Researcher: How does a binder grip a site where oily side chains lie among many acidic ones, whose charges are costly to strip of water? The target is L-rhamnose mutarotase from Halobacteria, and the binder is a nanobody.

Target sequence: MARIAFHLEIADGQREAYREAHEDVPEWLEEAYLDSDAGLETYSVFEQDGHVFGFMELEDPEAIEEVMETSDAQARWAEQMDGITVDDDSDQWMDEVYRMI

Starting binder: EVQLVESGGGLVKPGGSLRLSCAASGFTFSKRTMAWFRQAPGKEREFVSAISAWGSTYYADSVKGRFTISRDNAKNSLYLQMNSLRAEDTAVYYCAAARSLFVNLRNQGDHVWGQGTLVTVSS

Backbone model:
């Protein structure tokens, strides 16, 4: 079971828009993640002061990355999020530095 | 500032081989999906291959089995080994870095680009 996390930033003034978009996440986006071979067990997105942290627990990080980088569903979502997140290549995978359990 | 510098292009005969390199700086290379695109004269820039941060590789159908993408995270370098080259492989080859974790890796607008290196396959 792998644990992976990422960070991204919200564009100035767009925090409410970001939060509102996640109140009604489309089923077609959720299905793209859940129907993958990644074995996704949890996916939570956290936000504070315009910084977003995503956390997943799953079996296959390569399979979920394939959804994120190649699926039409993710591409559609990315278009809807245009202008809400910062477009400056700051997104990155994070290192796990501690695991208690 | 992201900087990508391609090298290794040149003139090669059909059936030959060539290895392209891309030196990267200005970002955390090991955590970024990297790609090769190419552009033949008068044509749109097209996807060739990509390699993810996790090491997954993707290829356009036209190059599968002939081209191999690889990366060396210790050297911040991306490579493309091109074998069994054909005249239709003649193009300027571009190194590309994905702007986001949430990109369509085939979309030109979702990448930062190098200046390109010319590959000519000619008898």

Modeller: The structures and outcomes here are all predictions, with no binding measurements behind them. Numbering is sequential along each chain, not by an antibody scheme. The binder's CDR1 loop meets target Asp89, Trp93 and Asp95, CDR2 lies against the target helix bearing Glu65, and CDR3 reaches target Phe6 and Leu8. Each step alters the running best, initially this design.

Researcher: Say we engineer L101Y into CDR3. Gain, loss, or no real change?

Modeller: A predicted loss. Binder Leu101 nestles against target Phe6, Asp91, Gln92 and Trp93. With tyrosine, no reliable bound arrangement emerges, perhaps because the rigid ring is too large for that space.

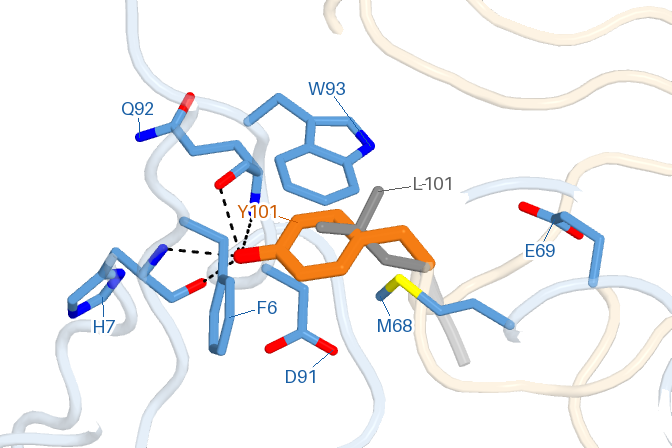
L101Y, with the old side chain gray, the new one orange, and target residues, including Phe6 and Trp93, blue. Only one of the repeated predictions is pictured each time, with dashes for its possible hydrogen bonds; the description keeps to bonds found in a majority of the models.

Researcher: If the binder carries F102P, does binding get stronger?

Modeller: No, it is predicted to weaken. Binder Phe102 in CDR3 contacts target Phe6, Leu8, Met68 and Gln74. Proline leaves the placement uncertain, plausibly because it removes the aromatic surface covering this mostly nonpolar patch and constrains the backbone.

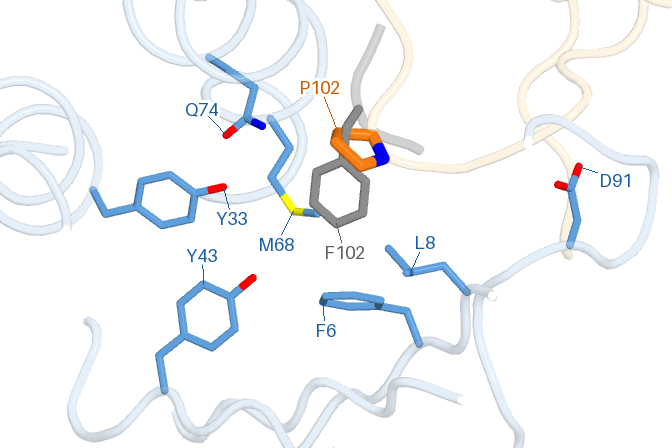
F102P beside target Phe6, Leu8, Met68 and Gln74.

Researcher: Weaker or stronger: the binder with S52Y/L105H?

Modeller: Weaker, as modelled. Binder Ser52 in CDR2 hydrogen-bonds to target Glu65, while Leu105 in CDR3 rests on target Glu69 and bonds to it backbone to backbone. The variant has no dependable pose, and neither replacement can be blamed separately.

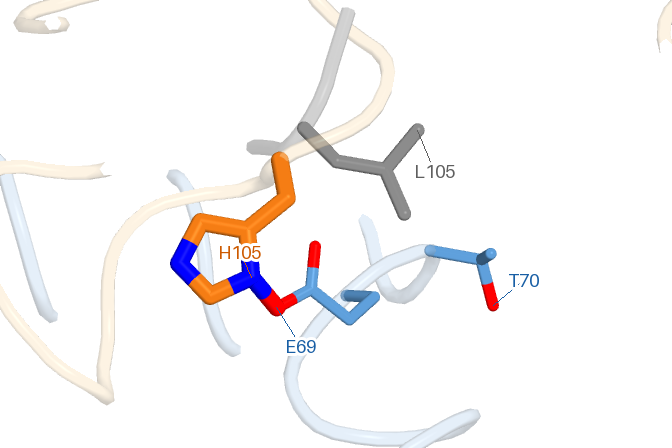
L105H beside target Glu69 and Thr70.

Researcher: Is S52R/A53Y likely to hurt the interaction?

Modeller: Yes, it is expected to. Arginine replaces the serine bonded to target Glu65, and tyrosine replaces a CDR2 alanine that only grazes target Glu65 and Trp93. Positive charge looks attractive here, but two bulky residues may crowd the helix. Their contacts remain unresolved.

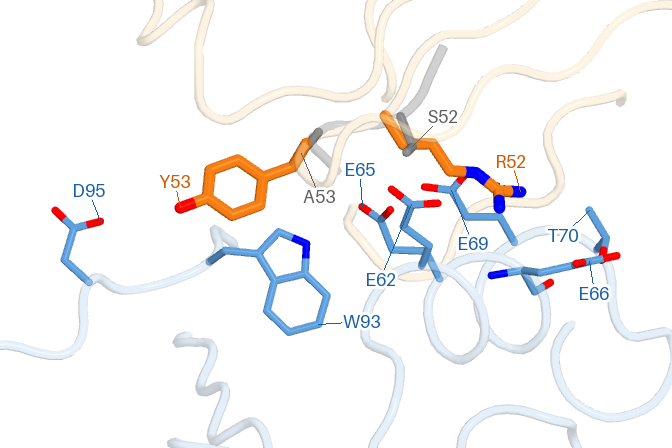
S52R/A53Y near target Glu65, Glu69 and Trp93.

Researcher: Where does S56E stand relative to the running best?

Modeller: Behind it in predicted binding. Binder Ser56 in CDR2 hydrogen-bonds to target Glu62. Glutamate would bring two negative charges together, a likely reason that no convincing complex appears.

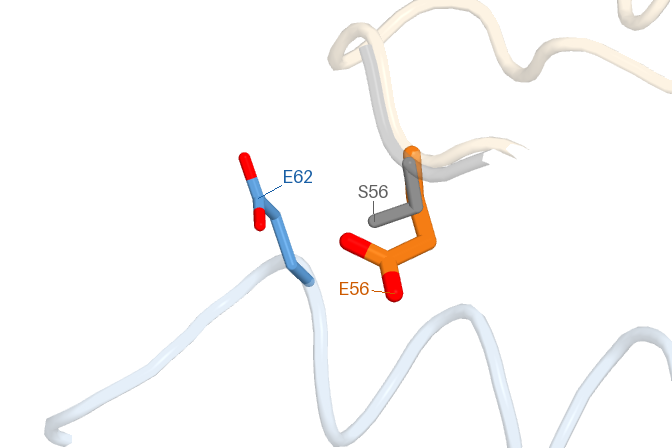
S56E beside target Glu62.

Researcher: Is R32E deleterious to binding?

Modeller: Yes, by the prediction. Binder Arg32 in CDR1 lies against target Asp89, forming a salt bridge and a hydrogen bond to its backbone. The variant's placement is unclear, but reversing the charge probably turns attraction into repulsion.

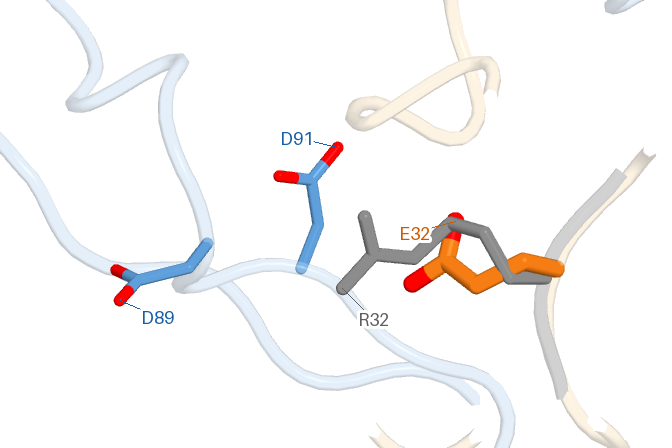
R32E near target Asp89 and Asp91.

Researcher: Say we introduce V103I. Gain, loss, or no real change?

Modeller: A computed loss. Binder Val103 in CDR3 only brushes target Met68, Glu69 and Thr70, and isoleucine yields no trustworthy pose. The contacts do not explain why one extra carbon matters.

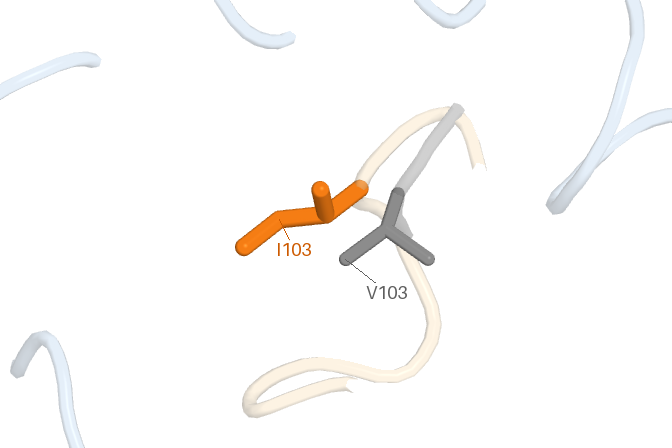
V103I, with no target residue near enough to draw.

Researcher: If the binder carries K31Q, does it bind more strongly?

Modeller: No, modelled binding weakens. Binder Lys31 in CDR1 forms a salt bridge with target Asp95 and a hydrogen bond to the backbone of target Trp93. Neutral glutamine cannot keep the charge pairing, which may be why its complex is poorly defined.

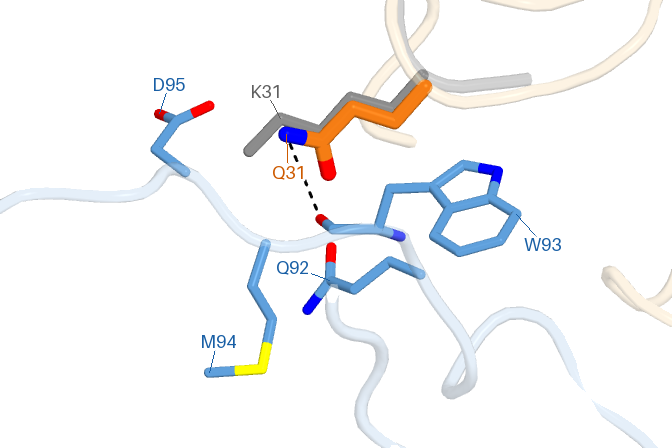
K31Q near target Trp93 and Asp95.

Researcher: Weaker or stronger with S52L?

Modeller: Stronger, as predicted. Serine's hydrogen bond to target Glu65 gives way to leucine packing against target Glu65 and Glu69. Glutamate has a hydrocarbon stem below its charged tip, which probably suits leucine. The backbones of binder Ala53 and Trp54 now bond to target Glu65, and Trp54 also meets target Glu62. Target Trp93 loses its packing with binder Trp54 and its hydrogen bond with binder Lys31. S52L is carried forward.

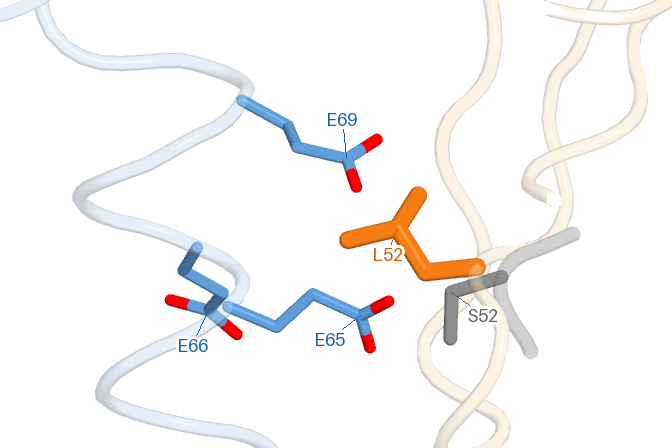
S52L beside target Glu65, Glu66 and Glu69.

Researcher: Is R32Y/S56Y likely to hurt?

Modeller: Yes, the predicted harm is large. It removes binder Arg32, which pairs with target Asp89, and binder Ser56, which bonds to target Glu62. Neither tyrosine can be placed reliably. Lost charge, added bulk or both could be responsible.

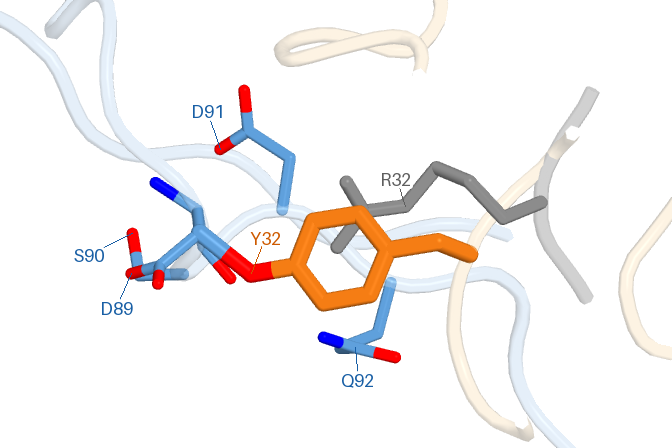
R32Y near target Asp89, Asp91 and Gln92.

Researcher: Where does A53V/L101I stand against the running best?

Modeller: Ahead in predicted binding. Binder Val53 keeps the backbone bond to target Glu65 and adds packing against target Trp93. Binder Ile101 retains target Phe6, Gln92 and Trp93, exchanges Asp91 for Met68, and moves its backbone bond from Asp91 to Gln92. Elsewhere, binder Val2 meets target Asp89, and binder Thr28 hydrogen-bonds to target Asp91. Better nonpolar fit is plausible, though the credit cannot be divided. Both replacements stay.

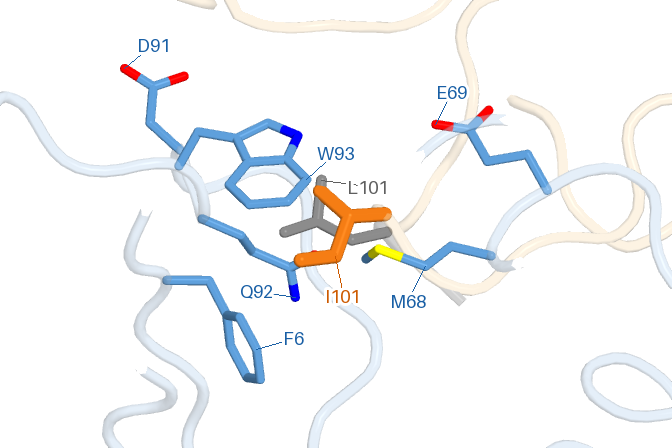
L101I among target Phe6, Met68, Gln92 and Trp93.

Researcher: Is I101F deleterious?

Modeller: Yes, as computed. Phenylalanine keeps isoleucine's packing partners and adds target Glu69 and Asp91. Binder Arg32 and Ser100 gain polar contacts, but those just made by binder Val2 and Thr28 disappear. The ring may force its surroundings to adjust, so touching more residues need not mean fitting better.

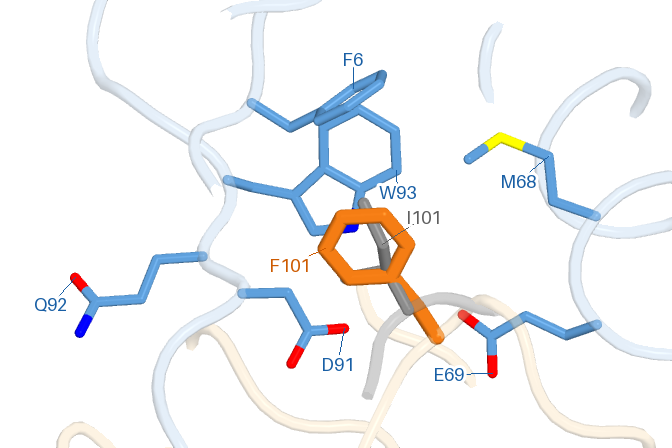
I101F among target Phe6, Glu69, Asp91 and Trp93.

Researcher: Say we put G26F into CDR1. Gain, loss, or no real change?

Modeller: A predicted loss. Neither residue touches the target consistently, so the effect seems indirect, perhaps through a loop shape that needs glycine. Binder Thr28 and Arg32 lose hydrogen bonds to target Asp91 and Asp89 respectively, although Arg32 gains a salt bridge to Asp89. Binder Asp110 also approaches the like-charged target Asp87.

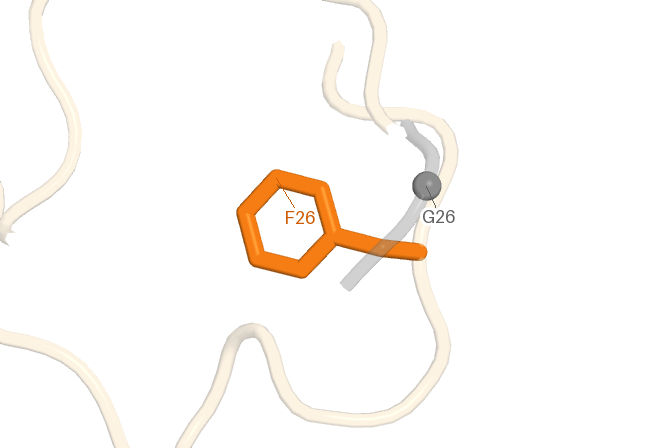
G26F, with no target residue within drawing range.

Researcher: If the binder carries V103A, does binding get stronger?

Modeller: Yes, it is predicted to get much stronger. Alanine, like valine, only skims target Met68 and Glu69, while binder Thr33 gains a hydrogen bond to target Glu65. That hardly explains so large an effect. Since isoleucine fares worse than valine, less bulk may let CDR3 settle better. V103A joins the running best.

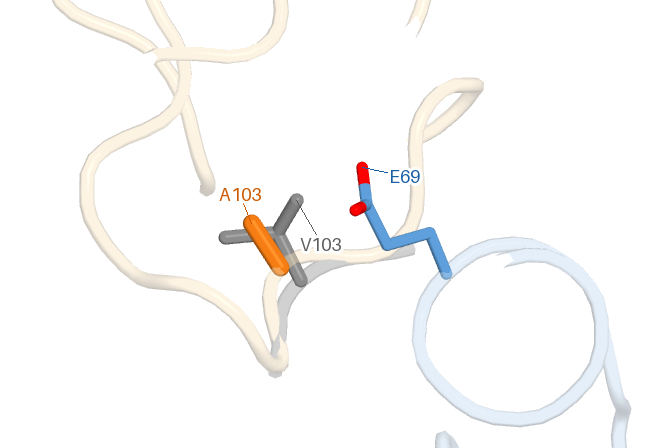
V103A near target Glu69.

Researcher: Weaker or stronger: I101V/L105F?

Modeller: Weaker, as modelled. Binder Val101 keeps all of isoleucine's partners. Binder Phe105 keeps the backbone bond to target Glu69 and contact with target Thr70, and adds packing against Glu69. These contacts leave the decline unexplained; valine may underfill its space, or phenylalanine may be too bulky.

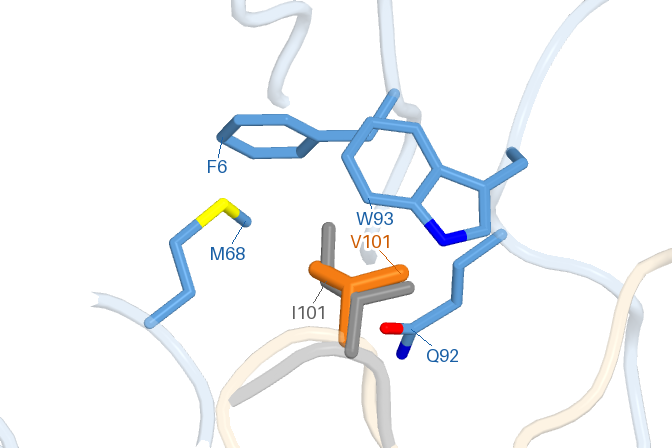
I101V among target Phe6, Met68, Gln92 and Trp93.

Researcher: Is I101Y likely to hurt the interaction?

Modeller: Yes, severely, by the prediction. Tyrosine lies against target Asp91, Gln92 and Trp93, giving up Phe6, Met68 and the backbone bond to Gln92. Binder Thr28 and Arg32 also lose their links to target Asp91. Phenylalanine keeps the nonpolar partners, which suggests that tyrosine's hydroxyl is hard to bury there.

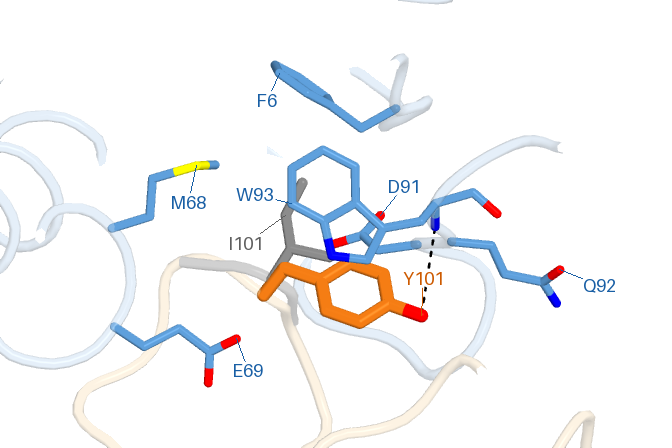
I101Y with target Phe6, Met68, Asp91 and Trp93.

Researcher: Where does W54K/F102Q stand relative to the running best?

Modeller: Far behind in predicted binding. Binder Trp54 in CDR2 spreads across target Ile4, Pro61, Glu62, Glu65 and Trp93, while binder Phe102 covers the patch around target Phe6 and Leu8. Without both rings, no credible pose remains. Flexible polar chains probably cannot replace that packing, though the individual costs are unknown.

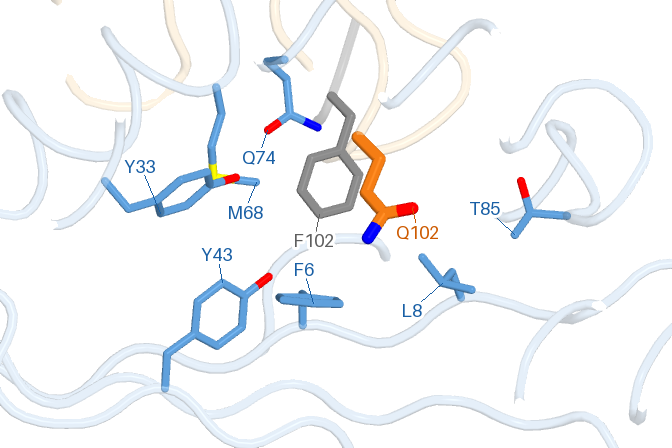
F102Q near target Phe6, Leu8, Met68 and Gln74.

Researcher: Is Y58R/I101R deleterious?

Modeller: Yes, strongly so in the prediction. Binder position 58 in CDR2 trades contact with target Thr70 for a salt bridge to target Glu66. Binder Arg101 pairs with target Asp91 but loses target Met68. The binder shifts, making new contacts through its Lys31 and Arg32 while breaking the hydrogen bonds from its Thr28 and Arg32 to target Asp91 and Asp89. The new salt bridges apparently cannot repay the disturbed fit.

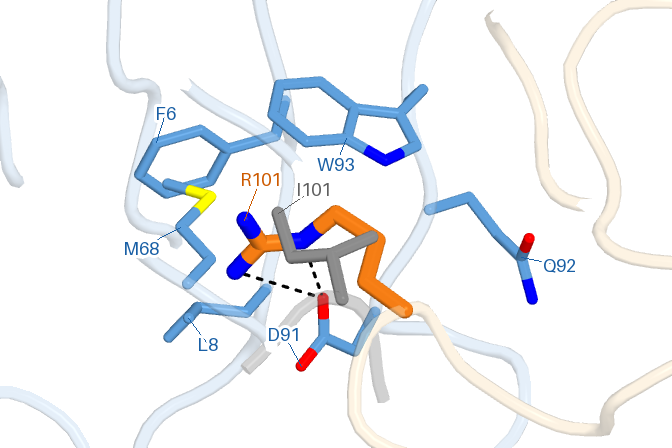
I101R among target Phe6, Met68, Asp91 and Trp93.

Researcher: Say we engineer in L52G. Gain, loss, or no real change?

Modeller: A computed loss. Glycine gives up leucine's packing against target Glu65 and Glu69, scarcely reaching the former. Binder Ser56, Tyr58 and Ser100 gain contacts, but binder Thr28 and Arg32 lose their bonds to target Asp91. This suggests that leucine contributes through its own side chain, beyond simply displacing serine.

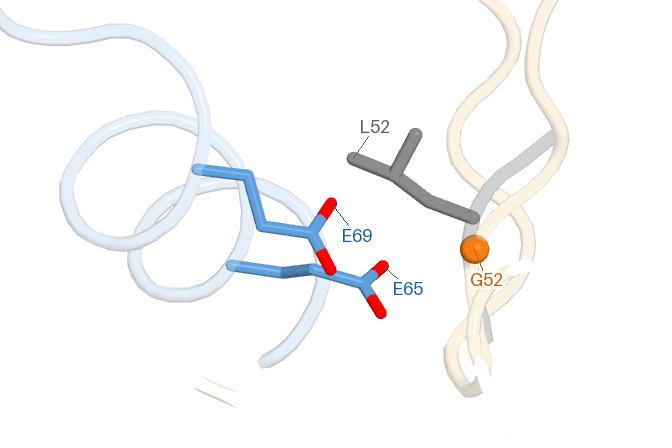
L52G beside target Glu65 and Glu69.

Researcher: Which design ranks best overall?

Modeller: The one carrying S52L/A53V/L101I/V103A. Its predicted binding is far better than the starting design's, and its interface is modelled with confidence.

Its sequence: EVQLVESGGGLVKPGGSLRLSCAASGFTFSKRTMAWFRQAPGKEREFVSAILVWGSTYYADSVKGRFTISRDNAKNSLYLQMNSLRAEDTAVYYCAAARSIFANLRNQGDHVWGQGTLVTVSS

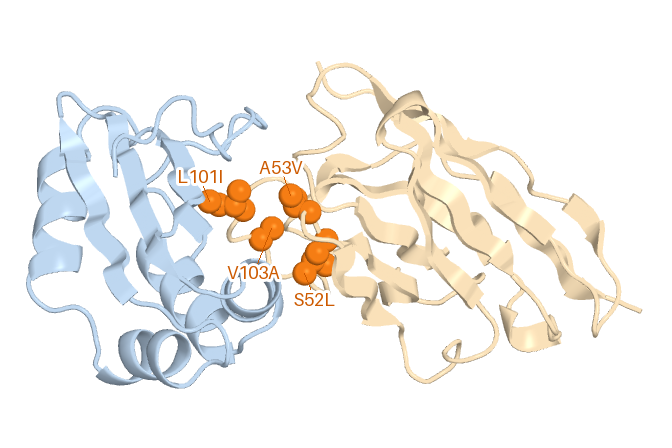
The whole final complex, with the target pale blue, the binder pale orange, and side chains that differ from the start as orange spheres.

Researcher: What does this target want from a binder?

Modeller: The predictions favor closely fitted nonpolar side chains with polar partners around them. On the binder, that means leucine at 52 against the target's glutamate stems, and valine at 53 with isoleucine at 101, supported as a pair. They favor keeping the binder's aromatic Trp54 and Phe102, the backbone bond from its Leu105 to target Glu69, and a small alanine at 103. Around that core, binder Lys31 and Arg32 supply positive charge to the target's aspartates, while binder Thr28, Thr33 and Ser56 supply hydrogen bonds.

They disfavor acids at binder positions 32 and 56, loss of charge at 31, rings at 101, proline at 102, and added bulk at 26 or 103. Acidic as the site is, every variant here that introduces arginine or lysine is predicted to bind worse, although each carries two replacements. Charge seems useful only where it leaves the packing intact.